A lone tryptophan sits among the strands of this site on a flowering-plant polygalacturonase. Its neighbors include a hydrophobic patch of valine and isoleucine, a histidine and several acidic side chains, and the binder facing them is a 125-residue nanobody.

Target sequence: MLLNILAFFWVLISLNLRPGKKRHHNIFPILFLCADSSTNVCIEDVYIESGDDLVAVKSGWDQYGIKMAQPSSNIIVRGVSGTTPTCSGVGIGSEMSGGIFNVTIEDLNVWDSAAGVRIKTDKGRGGYIANITVRHIVMERVKIPLRISTGSNDHPDERWDPKAIPIVKGISISDVICSNSTKAPRFQGIEEAPFSGLCMKNINILGLKSSAIWHCEFVSGSAGDVFPAPCPQLQNNISASSCSNI

Starting nanobody: QVQLQESGGGLVQAGGSLRLSCAASGGTFILYNMGWFRQAPGKEREFVAASGPFPDRTYYADSVRGRFTISRDNAKNTVYLEMNSLKPEDTAVYYCAATFRAGSKIRRPEYIDFWGQGTQVTVSS

Structure prediction before any mutation:
Amino acid sequence: MLLNILAFFWVLISLNLRPGKKRHHNIFPILFLCADSSTNVCIEDVYIESGDDLVAVKSGWDQYGIKMAQPSSNIIVRGVSGTTPTCSGVGIGSEMSGGIFNVTIEDLNVWDSAAGVRIKTDKGRGGYIANITVRHIVMERVKIPLRISTGSNDHPDERWDPKAIPIVKGISISDVICSNSTKAPRFQGIEEAPFSGLCMKNINILGLKSSAIWHCEFVSGSAGDVFPAPCPQLQNNISASSCSNI
Amino acid sequence: QVQLQESGGGLVQAGGSLRLSCAASGGTFILYNMGWFRQAPGKEREFVAASGPFPDRTYYADSVRGRFTISRDNAKNTVYLEMNSLKPEDTAVYYCAATFRAGSKIRRPEYIDFWGQGTQVTVSS
């Protein structure tokens, strides 16, 4: 039995040695902070340089995570600074099969990284990601500032269930400044259960080429004061949607 | 590579007011936490106030809360400290500070990335 009680983790370090292709000329293990099937966790005031997500939130993988049904919840990630050339400042998932809800990410300063905030899943994960609040994010030279997408098609074995569709809803993102990114945000949902309740306010992604536009597929939500303008799927009236409380 | 230049220090009578300015060059100003520290003779450098990139993220030492106001003008790459109801114990060299770090440790001098040269504030009784 793993404890789901409050863990004010001083540092949750996972050593993850990646064989094969080198992405850096770095010989150190990949270190990151991970809240996995944990509740009432506060990760704050940390500085991390890593080749993996600086902070990760997870709750189990495919059928095994679904069966265990131990969510990660009531998690605060606050005051994180760092760089991860190949991964994200904060990553939620892709192992989210036990559920993830009530996560707050705030005061995140990320540079020279592949992404700022990334929420990742795919068919087979089941579970849910709900009630996620992201605010006060500062980024410089981040390839894709905000990413909510499928594409996590790795599975623990051949017995995963492709009909186990994750539910992703109720994600609020506000107060974001990004400079010198190369791509616009990418939001790619699932046709069978589109990502919904995506609420965005006061987001400024500066210095993008005019050809860099938001990518949206099987998502819906609302936006106010977002530059560059997001895709139409995210331009519903914010006062008339589930985003009224942002 | 951020460079910080303070101005506005001087001599003022107790109960008076003074406005400090800090012009920043280099780097991308709008991304930094900007702030003020001070150092009185024989004491350690201490936190006074900070302003993050977002308007609702301002921070004050307890000793100055309600008397000092930090603000920033992103168009001029400048941060200000309005000091009202000045007391003799406010006498110090005031330093502008900048960091790309987030979190509460920005109030600690050892986590500041860039310092200005300092400007003297003297409050006479």
């Amino acid at each position: 039995m793993l404890l789901n009680i409050l863990a004010f983790f001083w540092v949750l370090i996972s050593l993850n040695l990646r064989p094969g292709k080198k992405r850096h000329h770095n010989i150190f293990p990949i270190l990151f902070l991970c809240a996995d099937s944990s509740t009432n966790v506060c990760i704050e005031d940390v500085y991390i340089e890593s080749g993996d997500d600086l902070v990760a939130v997870k709750s189990g993988w495919d059928q095994y995570g679904i069966k265990m049904a131990q969510p990660s919840s009531n998690i605060i990630v606050r005051g994180v600074s760092g760089t991860t050339p190949t991964c994200s400042g904060v990553g939620i998932g892709s192992e989210m099969s036990g559920g993830i809800f009530n996560v707050t990410i705030e005061d995140l300063n990320v540079w020279d990284s592949a992404a700022g905030v990334r929420i990742k899943t795919d068919k087979g994960r089941g579970g849910y990601i709900a009630n996620i609040t992201v605010r006060h994010i500062v980024m410089e030279r981040v390839k894709i500032p905000l990413r909510i997408s499928t594409g996590s098609n790795d599975h623990p074995d051949e017995r995963w269930d492709p009909k186990a569709i994750p539910i992703v809803k109720g994600i609020s993102i506000s107060d974001v400044i990004c400079s010198n990114s190369t791509k616009a945000p990418r939001f790619q949902g699932i046709e069978e259960a589109p990502f919904s309740g995506l609420c965005m306010k006061n987001i400024n992604i500066l210095g993008l080429k005019s050809s860099a536009i938001w990518h949206c597929e099987f998502v819906s939500g609302s936006a106010g004061d977002v530059f560059p303008a997001p895709c139409p799927q995210l331009q519903n009236n914010i006062s008339a949607s589930s985003c009224s409380n942002i | 590579q951020v460079q910080l230049q303070e101005s506005g220090g001087g001599l003022v009578q107790a109960g008076g007011s003074l406005r400090l300015s800090c012009a920043a060059s280099g780097g991308t100003f709008i991304l930094y936490n900007m702030g003020w520290f001070r150092q009185a003779p024989g004491k350690e450098r201490e936190f006074v106030a900070a302003s993050g990139p977002f308007p609702d993220r301002t921070y004050y030492a307890d000793s100055v809360r309600g008397r000092f106001t930090i603000s920033r003008d992103n168009a001029k790459n400048t941060v200000y400290l309005e000091m009202n109801s000045l007391k003799p114990e406010d006498t110090a060299v005031y330093y502008c500070a900048a960091t790309f770090r987030a979190g509460s440790k920005i109030r600690r001098p050892e986590y500041i990335d860039f310092w200005g040269q300092g400007t003297q504030v003297t409050v006479s009784s």

Residues are numbered sequentially along each chain, without an antibody numbering scheme. All structures and outcomes here come from computation, and none from experiment.

At the start, the binder's L31 (CDR1), P53 and F54 (CDR2) cover the target's hydrophobic patch around V138 and I177. Binder D56 and R57 form salt bridges with target R135 and D107, respectively. CDR3 runs from the tryptophan, target W111, past N109 and Y47 to D45.

## A102->R

In CDR3, A102->R ranks worse than the starting design. Arginine keeps alanine's contacts with target G79, S81 and N109, adding a salt bridge to D107 and a hydrogen bond to the L108 backbone. However, binder L31 loses target I177, and binder F100 loses its packing on target N109 and V138. Fitting in the long side chain may cost more than its new bonds repay.

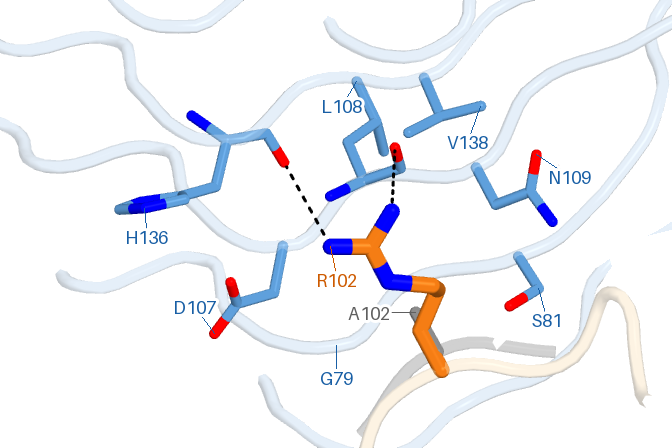
A102->R, with the old side chain in gray, the new one in orange, and target residues including G79, D107 and N109 in blue. These views use one predicted model apiece and draw its polar contacts as dashes; the text follows the consensus of the predictions, so the two can differ.

## P53->W

The CDR2 change P53->W comes out ahead in the prediction. Proline rests on target V138, whereas tryptophan lies against I177. Binder I30 picks up target V138 and S179, and the backbone of binder L31 gains a hydrogen bond to target N109, though binder L31 and F100 give up some packing. A broad ring plausibly suits this nonpolar surface. This variant becomes the current lead.

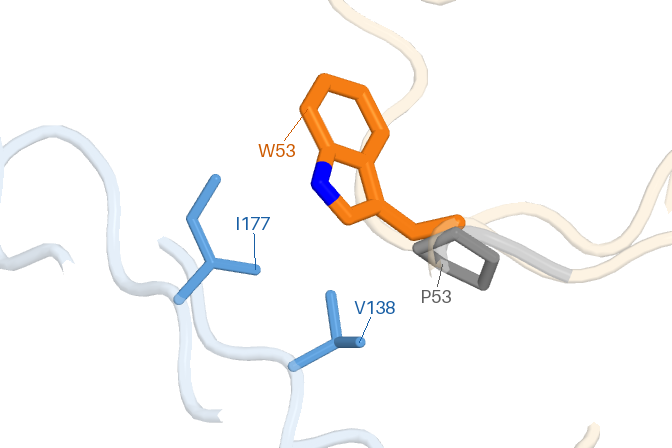
P53->W beside target V138 and I177.

## G103->E

G103->E, in CDR3, ranks far worse than the current lead. Glycine only grazes target D45 and G79, and the variant cannot be placed reliably on the target. A side chain may not fit here, and an acidic one could also be repelled by D45.

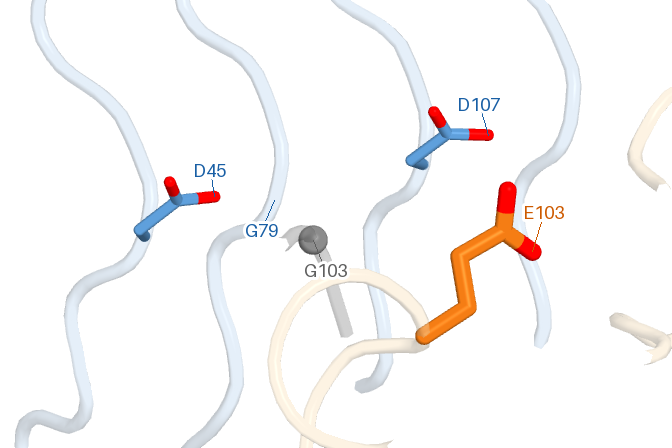
G103->E laid onto the earlier design's pose, near target D45, G79 and D107.

## L31->G and K105->R

Pairing L31->G in CDR1 with K105->R in CDR3 leaves the ranking about level, so neither is kept. Glycine gives up leucine's packing on target N109, W111, V138, M139 and E140. Arginine bonds to the backbone of target D45, which lysine only brushes, and leans on Y47. The pose shifts, bringing binder F100 against target N109, V138 and M139, so gains may be offsetting losses.

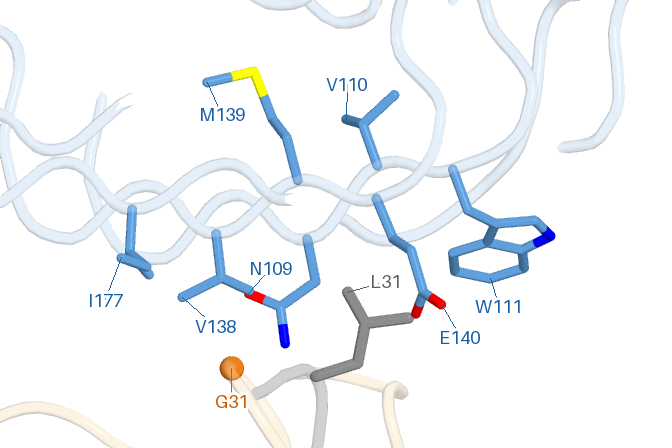
L31->G facing target N109, W111, V138, M139 and E140.

## F100->N

With F100->N in CDR3, the nanobody is expected to be a stronger binder. Asparagine retains the backbone hydrogen bond to target N109 and the contact with W111, while phenylalanine's contact with Y47 disappears. The contacts alone do not explain the gain, though a smaller, polar residue may be easier to accommodate. The change joins the current lead.

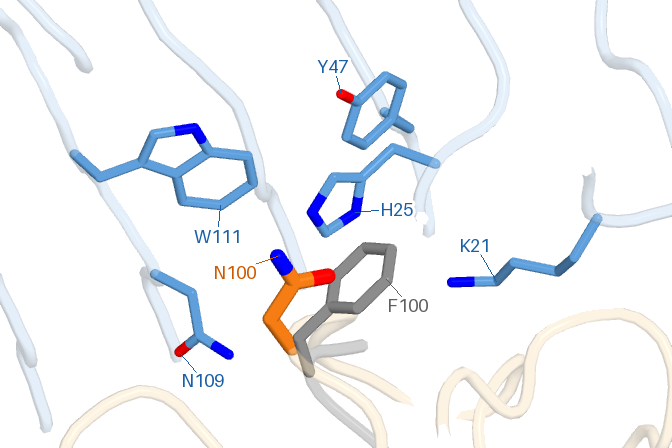
F100->N among target Y47, N109 and W111.

## N33->K and E110->D

Together, N33->K in CDR1 and E110->D in CDR3 underperform badly in silico. Asparagine hardly reaches target N109, while lysine forms a salt bridge with D107; binder position 110 makes no lasting contact either way. The pose shifts, and binder L31 loses its hydrogen bond to target N109 and its packing on W111. The new bridge may pull the binder out of register, but the two changes cannot be separated.

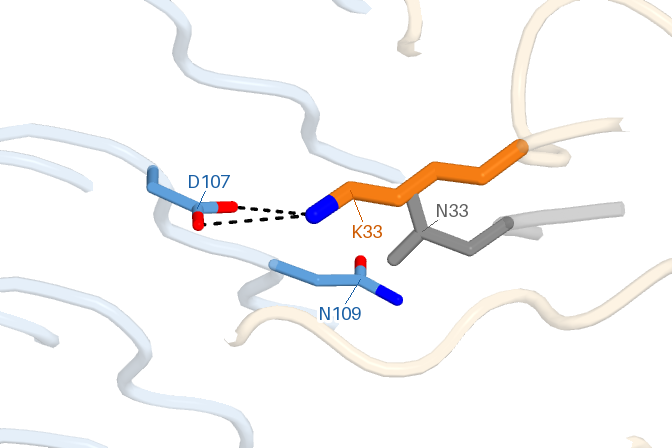
N33->K near target D107 and N109.

## N100->W and E110->L

The CDR3 pair N100->W and E110->L falls far behind in the prediction. Tryptophan keeps asparagine's contacts with target N109 and W111 and adds Y47 and S81, while the leucine finds no steady partner on the target. These contacts do not account for the drop. Bulk at position 100 or a disturbance of the loop at 110 could be responsible.

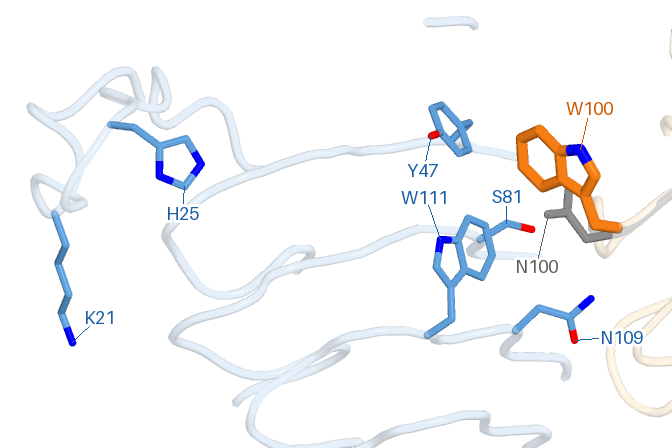
N100->W with target Y47, S81, N109 and W111.

## R57->W

R57->W in CDR2 is computed to be strongly unfavorable. Arginine pairs with target D107 and lies against H136, whereas the tryptophan variant has no dependable modelled position. The large, rigid ring may be hard to fit between these target loop residues.

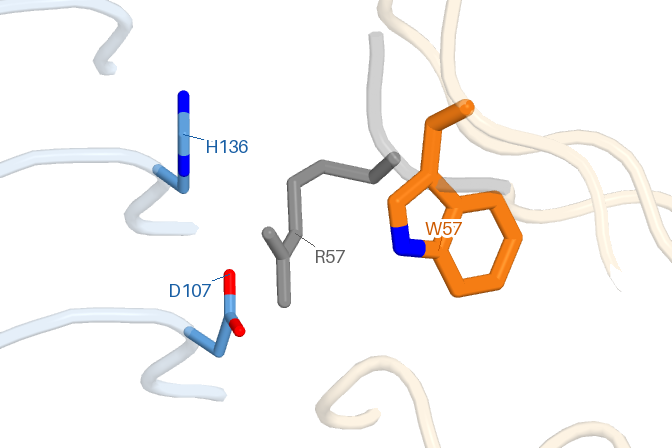
R57->W next to target D107 and H136.

## I30->G

After I30->G in CDR1, the design is expected to be a much weaker binder. Isoleucine's packing on target V138 and I177 vanishes. Neighboring binder L31 gains target I177 but loses W111, M139 and the hydrogen bond to N109. This suggests that a side chain at position 30 both covers the patch and keeps its neighbor in place.

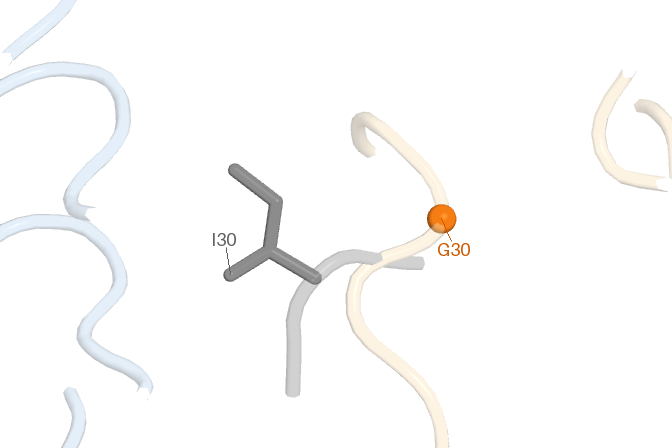
I30->G, with the old binder laid onto the new pose and no target residue close enough to draw.

## S104->K

S104->K in CDR3 makes no real difference to the ranking and is not carried forward. Serine bonds to target D45 through both backbone and side chain. Lysine keeps the backbone bond and rests against D45 without forming a salt bridge, so the backbone may be what matters most here.

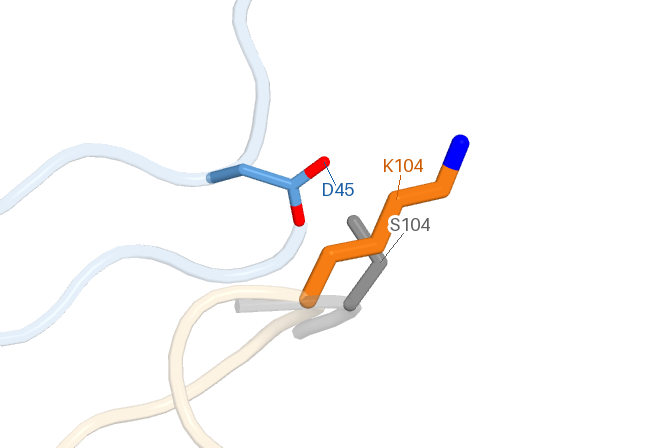
S104->K beside target D45.

## R57->N

The prediction puts R57->N about even with the current lead, which keeps its arginine. Asparagine still touches target H136 but has no salt bridge to D107. That bridge therefore looks dispensable, and tryptophan's poor result more likely reflects its shape than the missing charge.

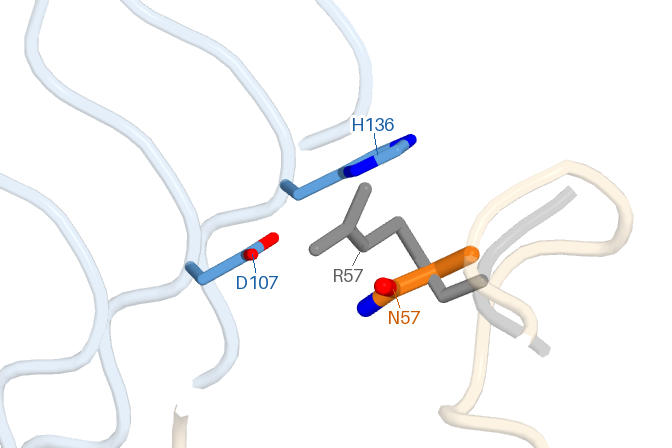
R57->N with target D107 and H136.

## I30->V and L31->I

A variant combining I30->V and L31->I in CDR1 outperforms the current lead in silico and replaces it. Valine keeps target I177 and lets go of V138. Isoleucine stops packing on target N109 but preserves the backbone bond to it, along with the contacts to W111, V138, M139 and E140. With no new contact to explain the gain, a subtly better fit is plausible, and neither change can be credited alone.

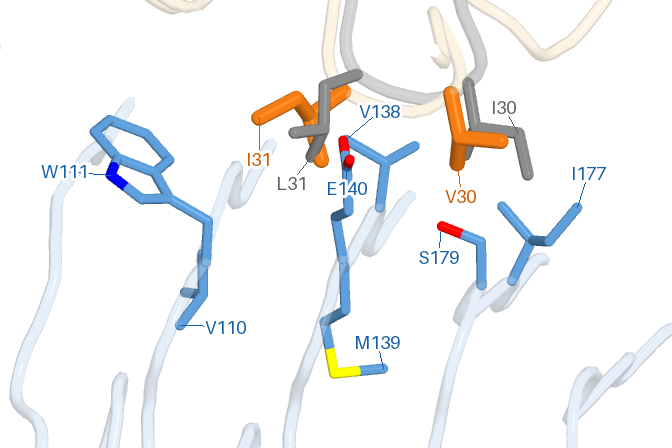
I30->V and L31->I against target W111, V138, M139, E140 and I177.

## R101->G

R101->G in CDR3 comes out behind in the prediction. Glycine makes a backbone hydrogen bond to target N109 but forfeits arginine's packing on Y47. The long side chain probably provides useful cover for that ring, and glycine may also loosen the loop.

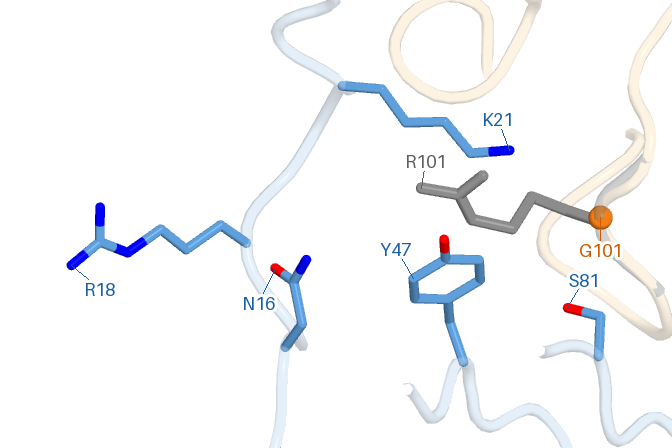
R101->G near target N16, R18, Y47 and S81.

## R101->K and G103->D

Made together in CDR3, R101->K and G103->D rank far worse. In the current lead, arginine lies on target Y47 and glycine skims D45, G79 and D107; the variant's placement is too uncertain to read contacts from. Aspartate is the likelier cause, given the result for glutamate at this position, but lysine may contribute.

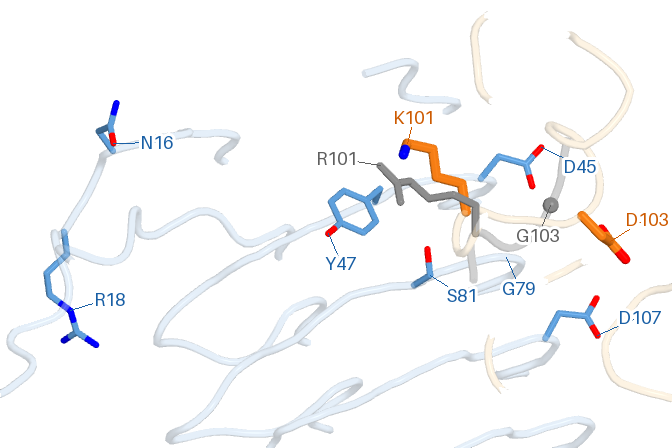
R101->K and G103->D with target D45, Y47, G79 and D107.

## F54->R and G103->Y

Combining F54->R in CDR2 with G103->Y in CDR3 is computed to be highly unfavorable. No trustworthy arrangement of the complex emerges. Phenylalanine normally spreads over target H136, V138, D175, V176 and I177, a largely nonpolar surface that may suit arginine poorly. Tyrosine adds a ring where glycine passes close to the target. Either change could be responsible.

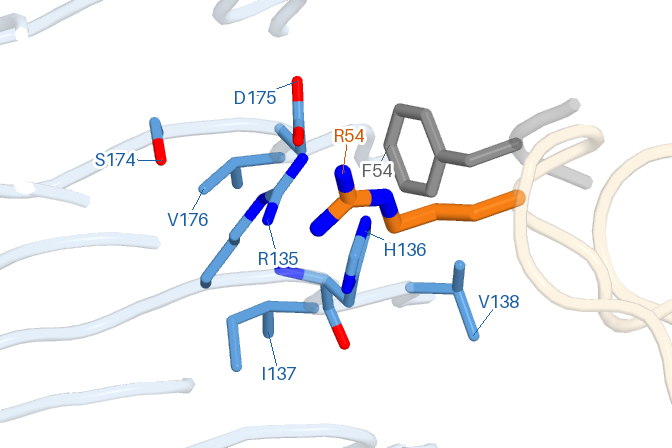
F54->R laid onto the earlier design's pose, by target H136, V138, D175 and V176.

## A102->Y

A102->Y in CDR3 underperforms in silico. Tyrosine extends alanine's contact with target G79 to D107 and N109, and binder N100 gains a backbone bond to target S81. Meanwhile, binder S104 loses its hydrogen bonds to target D45. As with arginine, a large residue here seems to gain local contacts at the expense of others.

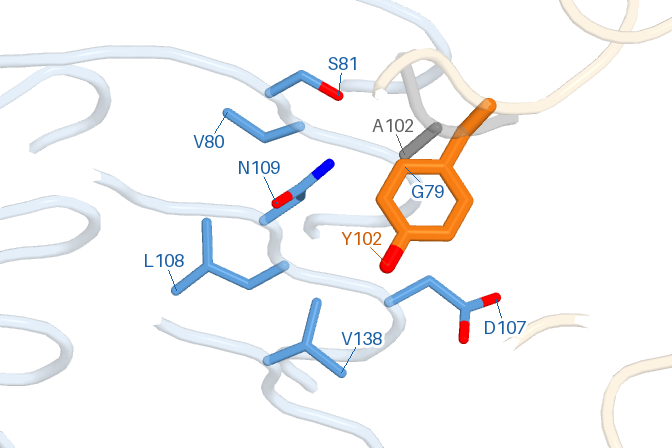
A102->Y among target G79, S81, D107 and N109.

## D113->S

D113->S in CDR3 is computed to be roughly neutral and is not adopted. Neither residue engages the target consistently, which fits the outcome. The only contact gained is between binder D56 and target H136.

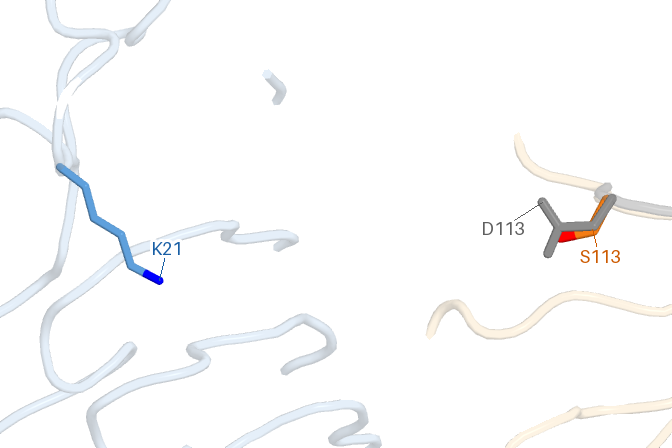
D113->S with target K21.

## The resulting design

The best design overall carries I30->V, L31->I, P53->W and F100->N. It ranks far better than the starting nanobody, and its interface is predicted with confidence.

Final sequence: QVQLQESGGGLVQAGGSLRLSCAASGGTFVIYNMGWFRQAPGKEREFVAASGWFPDRTYYADSVRGRFTISRDNAKNTVYLEMNSLKPEDTAVYYCAATNRAGSKIRRPEYIDFWGQGTQVTVSS

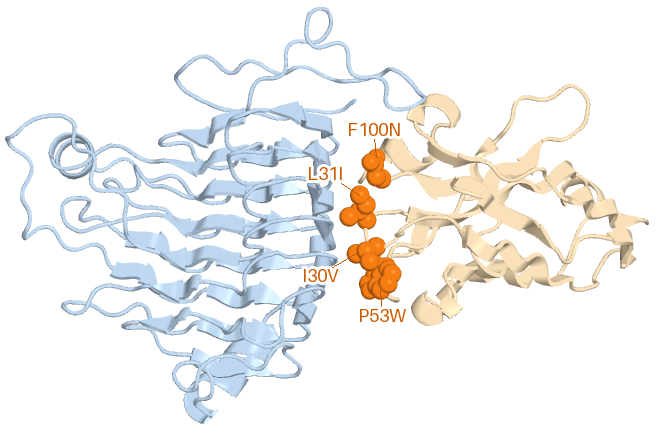
The whole final complex, with the target in pale blue, the binder in pale orange and the side chains that differ from the start as orange spheres.

## What this target wants

The predictions favor hydrophobic cover from target W111 across V138 to I177. On the binder, that means branched aliphatic residues at 30 and 31 and tryptophan at 53. Binder F54 also covers much of this surface, though it is never changed alone. At the edge, binder D56 pairs with target R135, while position 57 accepts arginine or asparagine against target H136, but not tryptophan.

In CDR3, the predictions favor asparagine over phenylalanine at 100, arginine at 101 over target Y47, a small alanine at 102 and glycine at 103. Backbone hydrogen bonds link binder positions 31 and 100 to target N109, and binder position 104, as serine or lysine, to target D45.

The changes to avoid, by these predictions, are removing the side chain at 30 or 101, enlarging 102 and adding a side chain at 103, with the clearest evidence against glutamate. Neither variant that adds a salt bridge to target D107 ranks better, so a new contact is best weighed against the packing it displaces.